Fitting a minibinder to a loop of a RidA protein

A lysine, long and positively charged, stood out on a loop that also offered an isoleucine and two prolines. That loop formed most of the binding site on the target, a RidA family protein from Pseudomonadota, and an 86-residue minibinder faced it with its first two helices. All structures here were modeled, and every binding effect is a prediction drawn from them.

Target sequence: MDQTLYLSGQVGLIPGTQKLIPGGIAEETRQTMDNIRQVLSAYSYELNDVVKCTVFLNDMKDFPAFNEAYKRYFQSGHLPARSTVGVSGLAMNAKVEVECFAAK

Starting binder: SNLPEEKKKDVETEIRAIRTMLEKGDKESIDDAVDVFEEMIKTLKEYGVDPKEIKKLERLFEKAKKSGKEEDIDELEKEVRKVINQ

In silico complex, binder last:
Amino acid sequence: MDQTLYLSGQVGLIPGTQKLIPGGIAEETRQTMDNIRQVLSAYSYELNDVVKCTVFLNDMKDFPAFNEAYKRYFQSGHLPARSTVGVSGLAMNAKVEVECFAAK
Amino acid sequence: SNLPEEKKKDVETEIRAIRTMLEKGDKESIDDAVDVFEEMIKTLKEYGVDPKEIKKLERLFEKAKKSGKEEDIDELEKEVRKVINQ
Repeated sequence: MDQTLYLSGQVGLIPGTQKLIPGGIAEETRQTMDNIRQVLSAYSYELNDVVKCTVFLNDMKDFPAFNEAYKRYFQSGHLPARSTVGVSGLAMNAKVEVECFAAK
Repeated sequence: SNLPEEKKKDVETEIRAIRTMLEKGDKESIDDAVDVFEEMIKTLKEYGVDPKEIKKLERLFEKAKKSGKEEDIDELEKEVRKVINQ
């Protein structure tokens, strides 16, 4: 029987704090993906189990830099389904939020 | 050190954030650097880092915070990485 894990959206918080990592969209994307990996690990899932992500960008001009950092987390040819939308604002003034779900 | 790899990665993230915050140098960024440094120290203490090493890191952080100089921040970063990889 298949099991599905739905993750809440993640932003680039510094571990153990409620503060966004500084440094801009590339740093926030990397930290967001690392936070997702950490949540998955807590439920015995891994990034290879991710089947879809929804990406929220505060500014669509950040998409190229976001995408460059984001794609490094997945193997070539095994990228999960993705929807990316621009929004008028995110919690904590984040530049990016990523919401994924995994299945195995 | 007895830090798991996950915690070493957390500390690496924290010291990179501290560098950027100290380089920006405004009051809010420096206050954030203090908060992040305190979390880093809490983690290092939790995993049994020698109190002498903790005191050295605290001295280096205060120096980097007061001066804002690249060389002082570099010295702090180097010592953090030494502590987590020993």

At the outset, the binder's first helix lay along the target's Ile14, Pro15 and Pro22. From the second helix, Asp32 and Asp35 formed salt bridges to the target's Lys19. Each variant was made from the best design so far, and all mutations were in the binder.

The first variant, E39K, had weaker predicted binding than the start. Glu39, on the second helix, had rested against the target's Gly16 and Thr17, and with lysine there the binder could not be placed reliably. A positive charge may be unwelcome on a loop that already carries Lys19.

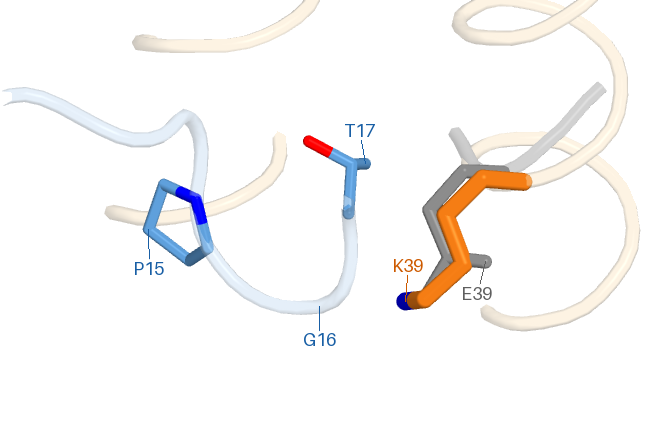
E39K near the target's Pro15, Gly16 and Thr17, with the old side chain gray, the new one orange and target residues blue. Dashes in these pictures mark polar contacts in a single prediction; the description keeps to bonds found in a majority of the models.

With D10F, computed binding went down sharply. Asp10, on the first helix, had leaned on the target's Pro15, and the variant found no convincing pose. Aromatic rings often stack well on proline, but this position may favor something small and polar.

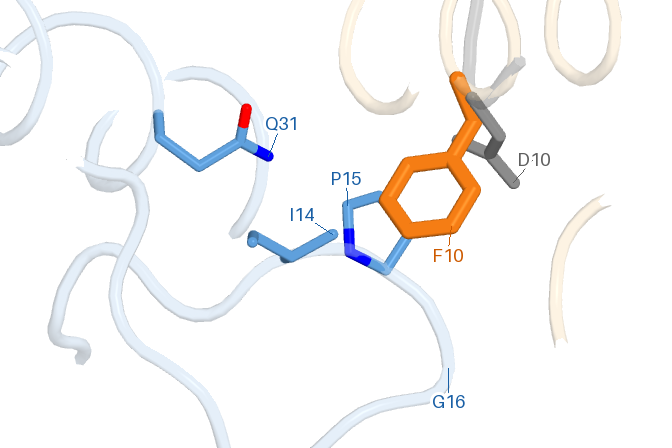
D10F laid onto the earlier pose, near the target's Ile14, Pro15, Gly16 and Gln31.

D32G was far inferior by the score. Glycine removed one of the carboxylates paired with the target's Lys19, and no dependable complex emerged. The lost salt bridge was a likely cause, though glycine can also loosen a helix.

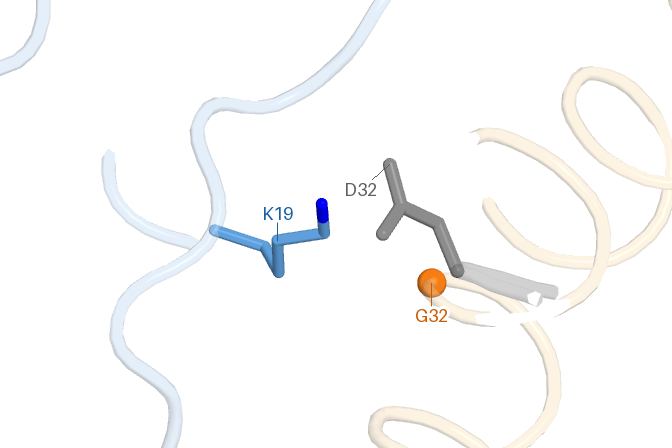
D32G beside the target's Lys19.

For E39I, predicted binding was weaker. Isoleucine touched the target's Gly16 and Thr17 just as glutamate had, so the contacts did not explain the drop. A branched, greasy side chain may suit this polar turn poorly.

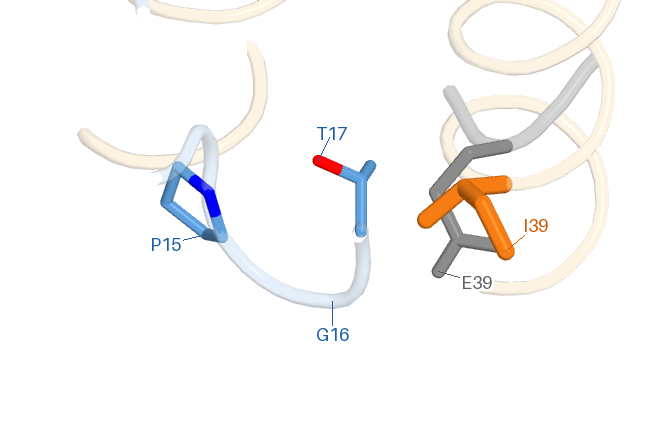
E39I beside the target's Pro15, Gly16 and Thr17.

D32P+V36A sent computed binding far down, and the docking became uncertain. The binder lost an acid facing the target's Lys19 and shortened the valine that had met the target's Ile14. Proline could also have kinked the second helix, but these effects could not be separated.

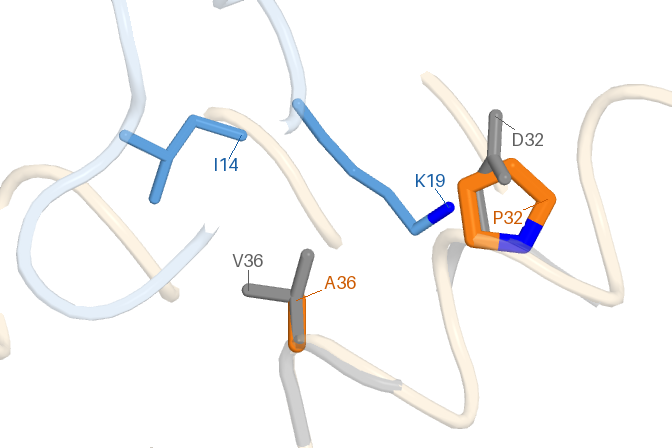
D32P+V36A laid onto the earlier pose, near the target's Ile14 and Lys19.

Under D10K, predicted binding was much weaker. A long, positive side chain replaced the short acid against the target's Pro15, and the model settled on no trustworthy arrangement. Since neutral phenylalanine had also fared badly, charge reversal was probably not the whole explanation.

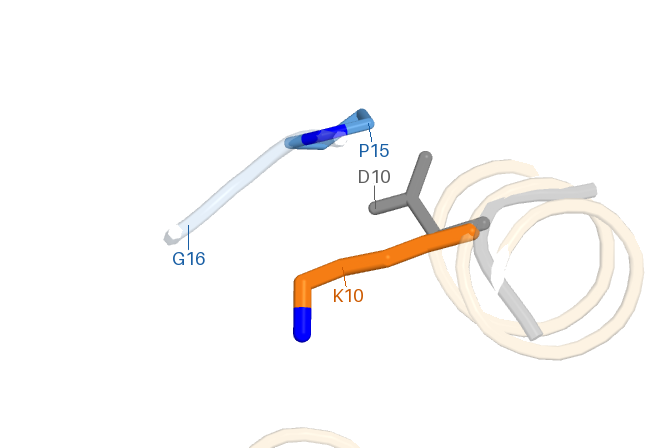
D10K near the target's Pro15 and Gly16.

D32E+E39D proved inferior by the score. Both charges were preserved, yet the longer Glu32 made no lasting contact with the target's Lys19, while the shorter Asp39 kept the target's Thr17 and let go of Gly16. Either change could have been responsible, but the vanished salt bridge suggested that length mattered at position 32.

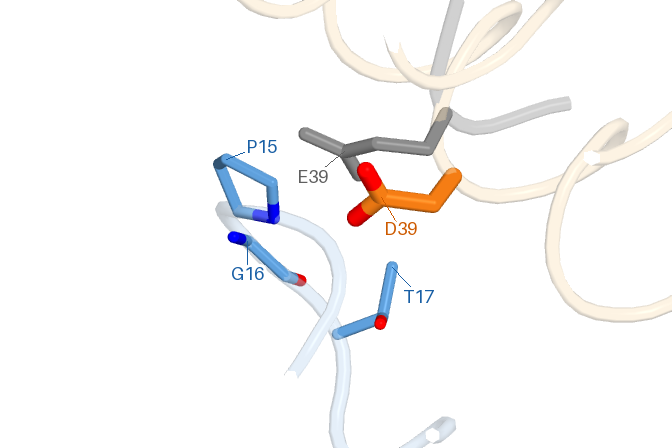
E39D beside the target's Pro15, Gly16 and Thr17.

Computed binding fell steeply with E6Q+T13V+A17Y, all on the first helix. Glu6 had grazed the target's Gln38, Thr13 had met its Pro15, and Ala17 had nestled against its Ile14 and Pro22. The variant had no reliable pose. Tyrosine crowding an alanine-sized space was a plausible cause, though it was not tested alone.

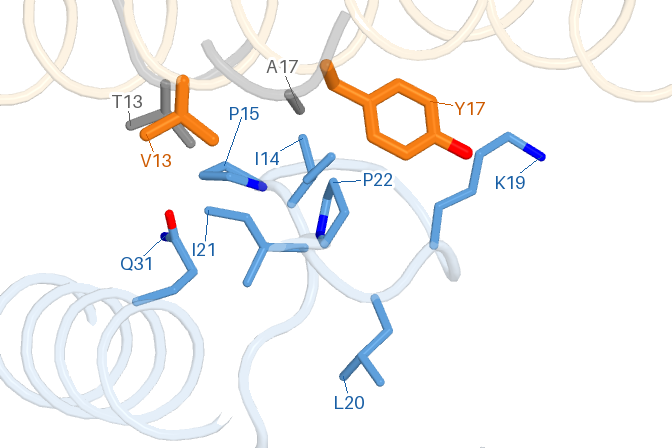
A17Y and T13V near the target's Ile14, Pro15, Ile21 and Pro22.

E14L+D32Y gave weaker predicted binding. Leu14 settled against the target's Ile14, while Tyr32 reached both Ile14 and Lys19 and hydrogen-bonded to the backbone of the target's Leu20. However, the salt bridge from position 32 was gone, and the binder's Ala17 and Val36 lost touch with Ile14. The new contacts apparently did not repay those losses.

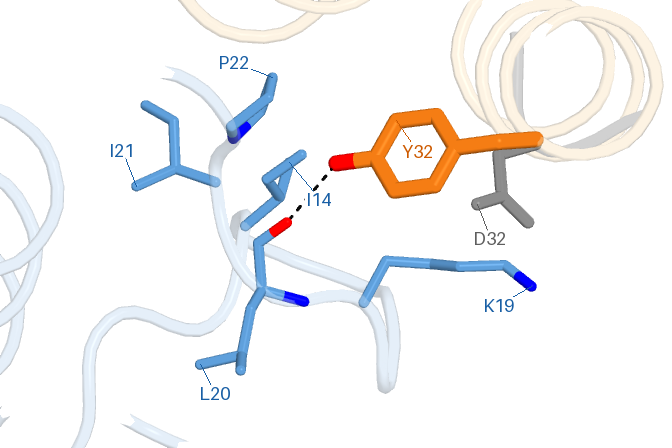
D32Y among the target's Ile14, Lys19 and Leu20.

E6T+T13L+E39Y was markedly inferior by the score and yielded no credible complex. The original residues had brushed the target's Gln38 and rested on its Pro15, Gly16 and Thr17. Larger side chains at both 13 and 39 may have held the helices away from the loop.

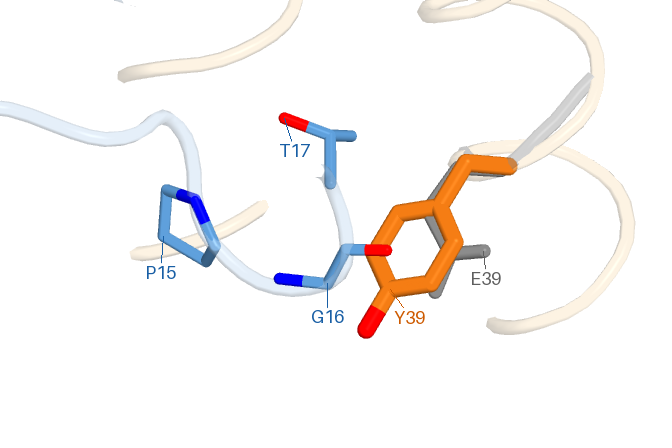
E39Y laid onto the earlier pose, near the target's Pro15, Gly16 and Thr17.

With E14D+R16Y+A17Q, predicted binding was far weaker and the binder's placement was unresolved. Glu14 had only skimmed the target's Ile14 and Pro15, and Arg16 its Glu27. Ala17 had fitted more closely, so suspicion again fell on enlarging it, without proof.

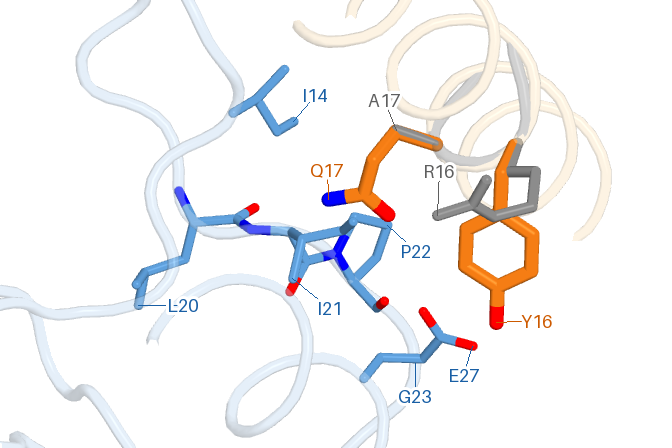
A17Q and R16Y laid onto the earlier pose, near the target's Ile14, Pro22 and Glu27.

With M21W+E39A, computed binding went up, and this became the best design so far. Met21, on the first helix, had touched only the target's Pro22, whereas Trp21 spanned Pro22 and Ile14. Ala39 kept just a faint contact with the target's Thr17. Elsewhere, the binder's Thr13 gained Ile14 as Ala17 lost it, and Val36 shifted from Ile14 to the target's Lys19. A broad ring covering two nonpolar residues was an appealing explanation, but the alanine may have contributed too.

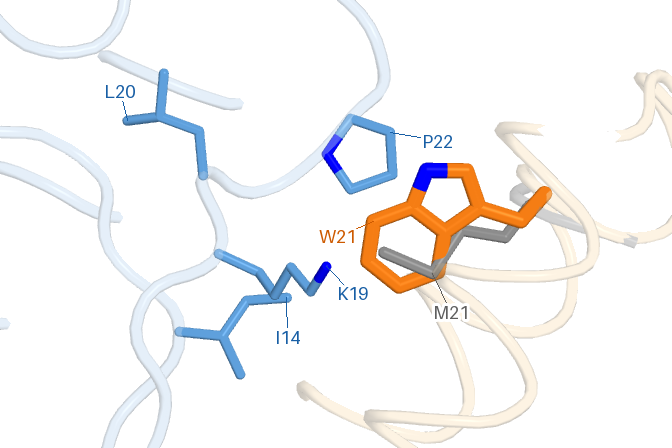
M21W among the target's Ile14, Lys19, Leu20 and Pro22.

E14Q made predicted binding stronger and was also carried forward. Where glutamate had hardly reached the loop, Gln14 lay against the target's Ile14 and hydrogen-bonded to the backbone of Pro15. Glutamine's amide can donate a hydrogen bond to a backbone carbonyl, which a charged glutamate cannot, and this probably helped. The binder's Ala17 also regained Ile14, Thr13 moved back to Pro15, and Glu6 closed on the target's Gln38.

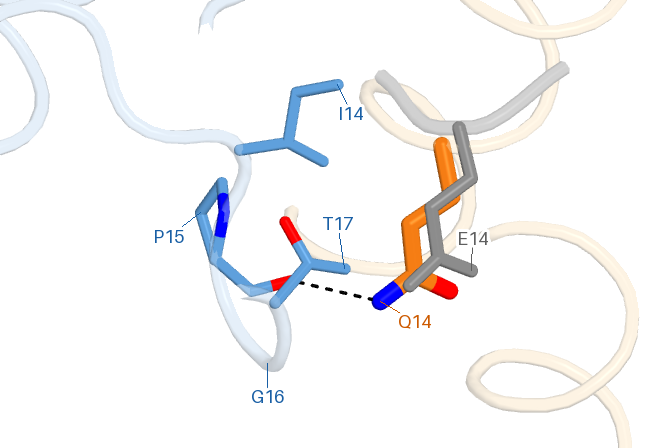
E14Q beside the target's Ile14, Pro15, Gly16 and Thr17.

E6Q+D10F+D31E was inferior by the score to that new design. Gln6 only brushed the target's Gln38, losing the hydrogen bond Glu6 had made. Phe10 sat against the target's Pro15, and binder position 31 stayed clear of the interface. The earlier D10F result made phenylalanine the main suspect.

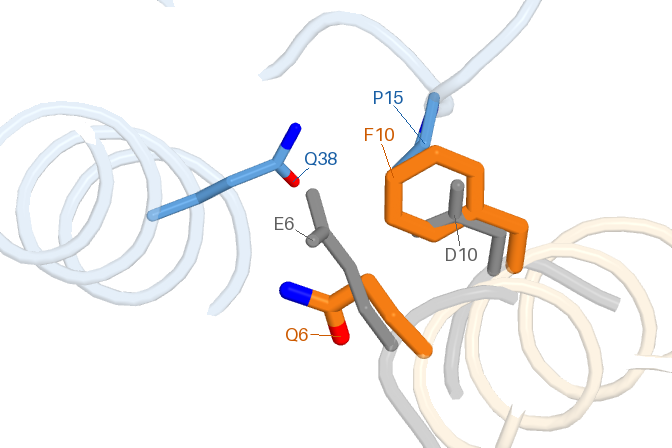
D10F and E6Q with the target's Pro15 and Gln38.

E6D left predicted binding about the same and was not kept. The shorter acid gave up both the packing and the hydrogen bond with the target's Gln38, which suggested that this outlying contact added little.

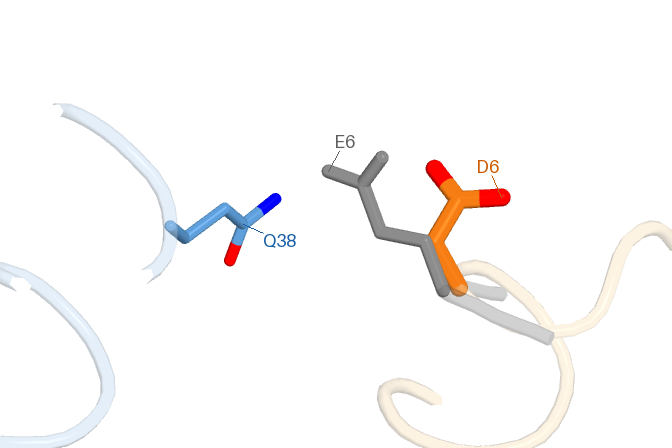
E6D near the target's Gln38.

Computed binding dropped with D10F+E71S. Binder position 71, on the fourth helix, made no steady contact with the target in either form. Phe10 again met the target's Pro15, as aspartate had, so the contacts left the loss unexplained, but the pattern pointed to position 10.

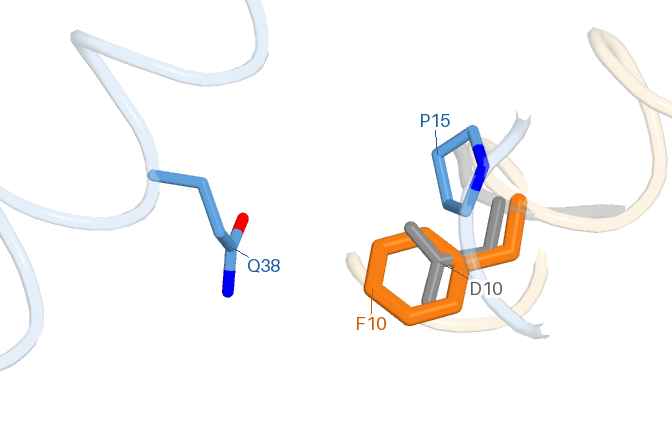
D10F with the target's Pro15 and Gln38.

E6Q+T13V+A39D was superior by the score and became the best design so far. Gln6 rested on the target's Gln38 without the hydrogen bond. Val13 kept the contact with the target's Pro15, trading threonine's hydroxyl for a methyl that may suit the nonpolar ring better. Asp39 met the target's Thr17 more fully than alanine had, and the binder's Gln14 reached it too. No single mutation could be credited, but the result added to the suspicion that A17Y had spoiled the earlier variant containing E6Q+T13V.

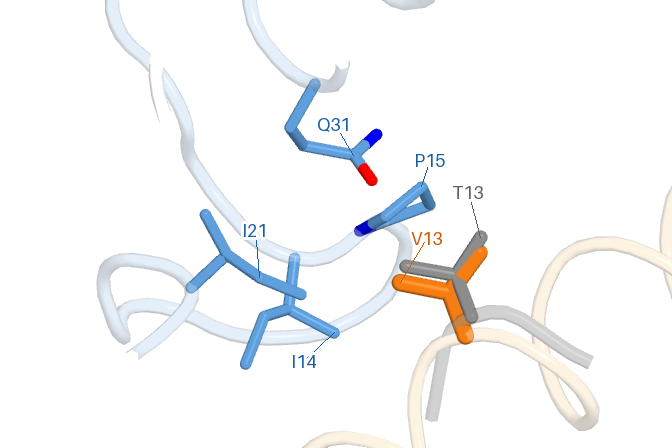
T13V near the target's Ile14, Pro15, Ile21 and Gln31.

D10W+V13W+W21M made predicted binding far weaker, with no well-defined complex. It put two large rings where small residues had faced the target's Pro15, and removed the tryptophan that by then touched the target's Ile14, Lys19 and Pro22. Crowding and lost coverage could both have contributed.

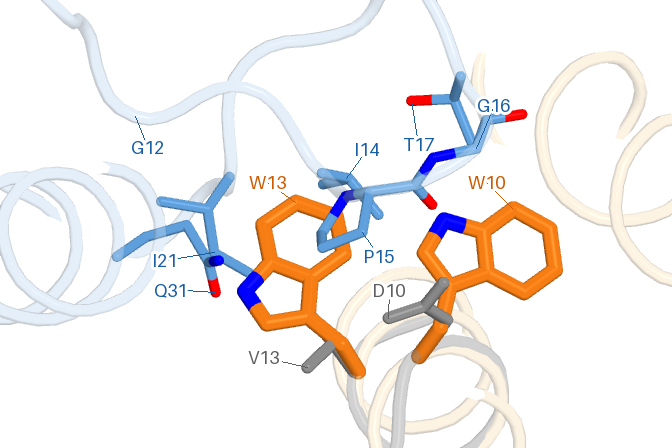
V13W and D10W laid onto the earlier pose, near the target's Ile14, Pro15 and Gly16.

The best design overall therefore carried E6Q+T13V+E14Q+M21W+E39D relative to the start. Its predicted binding was much stronger, and its interface was modeled with confidence.

Final binder: SNLPEQKKKDVEVQIRAIRTWLEKGDKESIDDAVDVFEDMIKTLKEYGVDPKEIKKLERLFEKAKKSGKEEDIDELEKEVRKVINQ

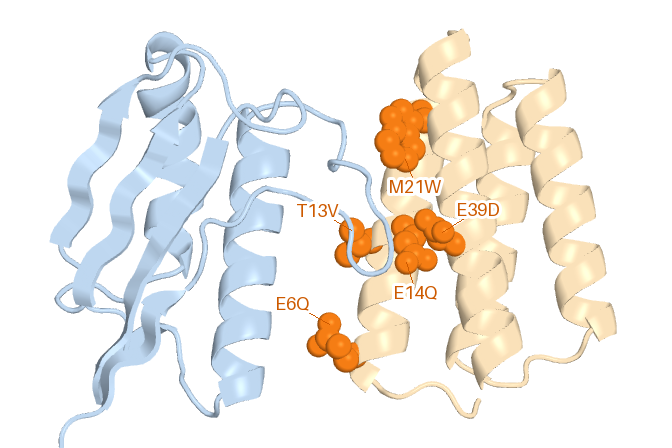
The final complex, with the target pale blue, the binder pale orange and side chains that differ from the start as orange spheres.

For this target, the predictions favored a close fit around the loop from Ile14 to Pro22. On the binder's first helix, that meant compact Asp10 and Val13 against the target's Pro15, and Gln14 hydrogen-bonding to its backbone. Small Ala17 and broad Trp21 covered the target's Ile14 and Pro22, with the binder's Thr20 alongside. On the second helix, Asp32 and Asp35 paired with the target's Lys19, while Val36 and Asp39 met its Thr17. Binder position 39 accepted alanine or aspartate in favorable combinations, and position 6 looked tolerant.

The predictions argued against replacing the binder's Asp10 or Asp32, and against lysine or isoleucine at 39. Less certainly, because those mutations came in groups, they also disfavored larger side chains at 13 and 17. Among the aromatic rings introduced, only the one at position 21 appeared in a design with stronger predicted binding.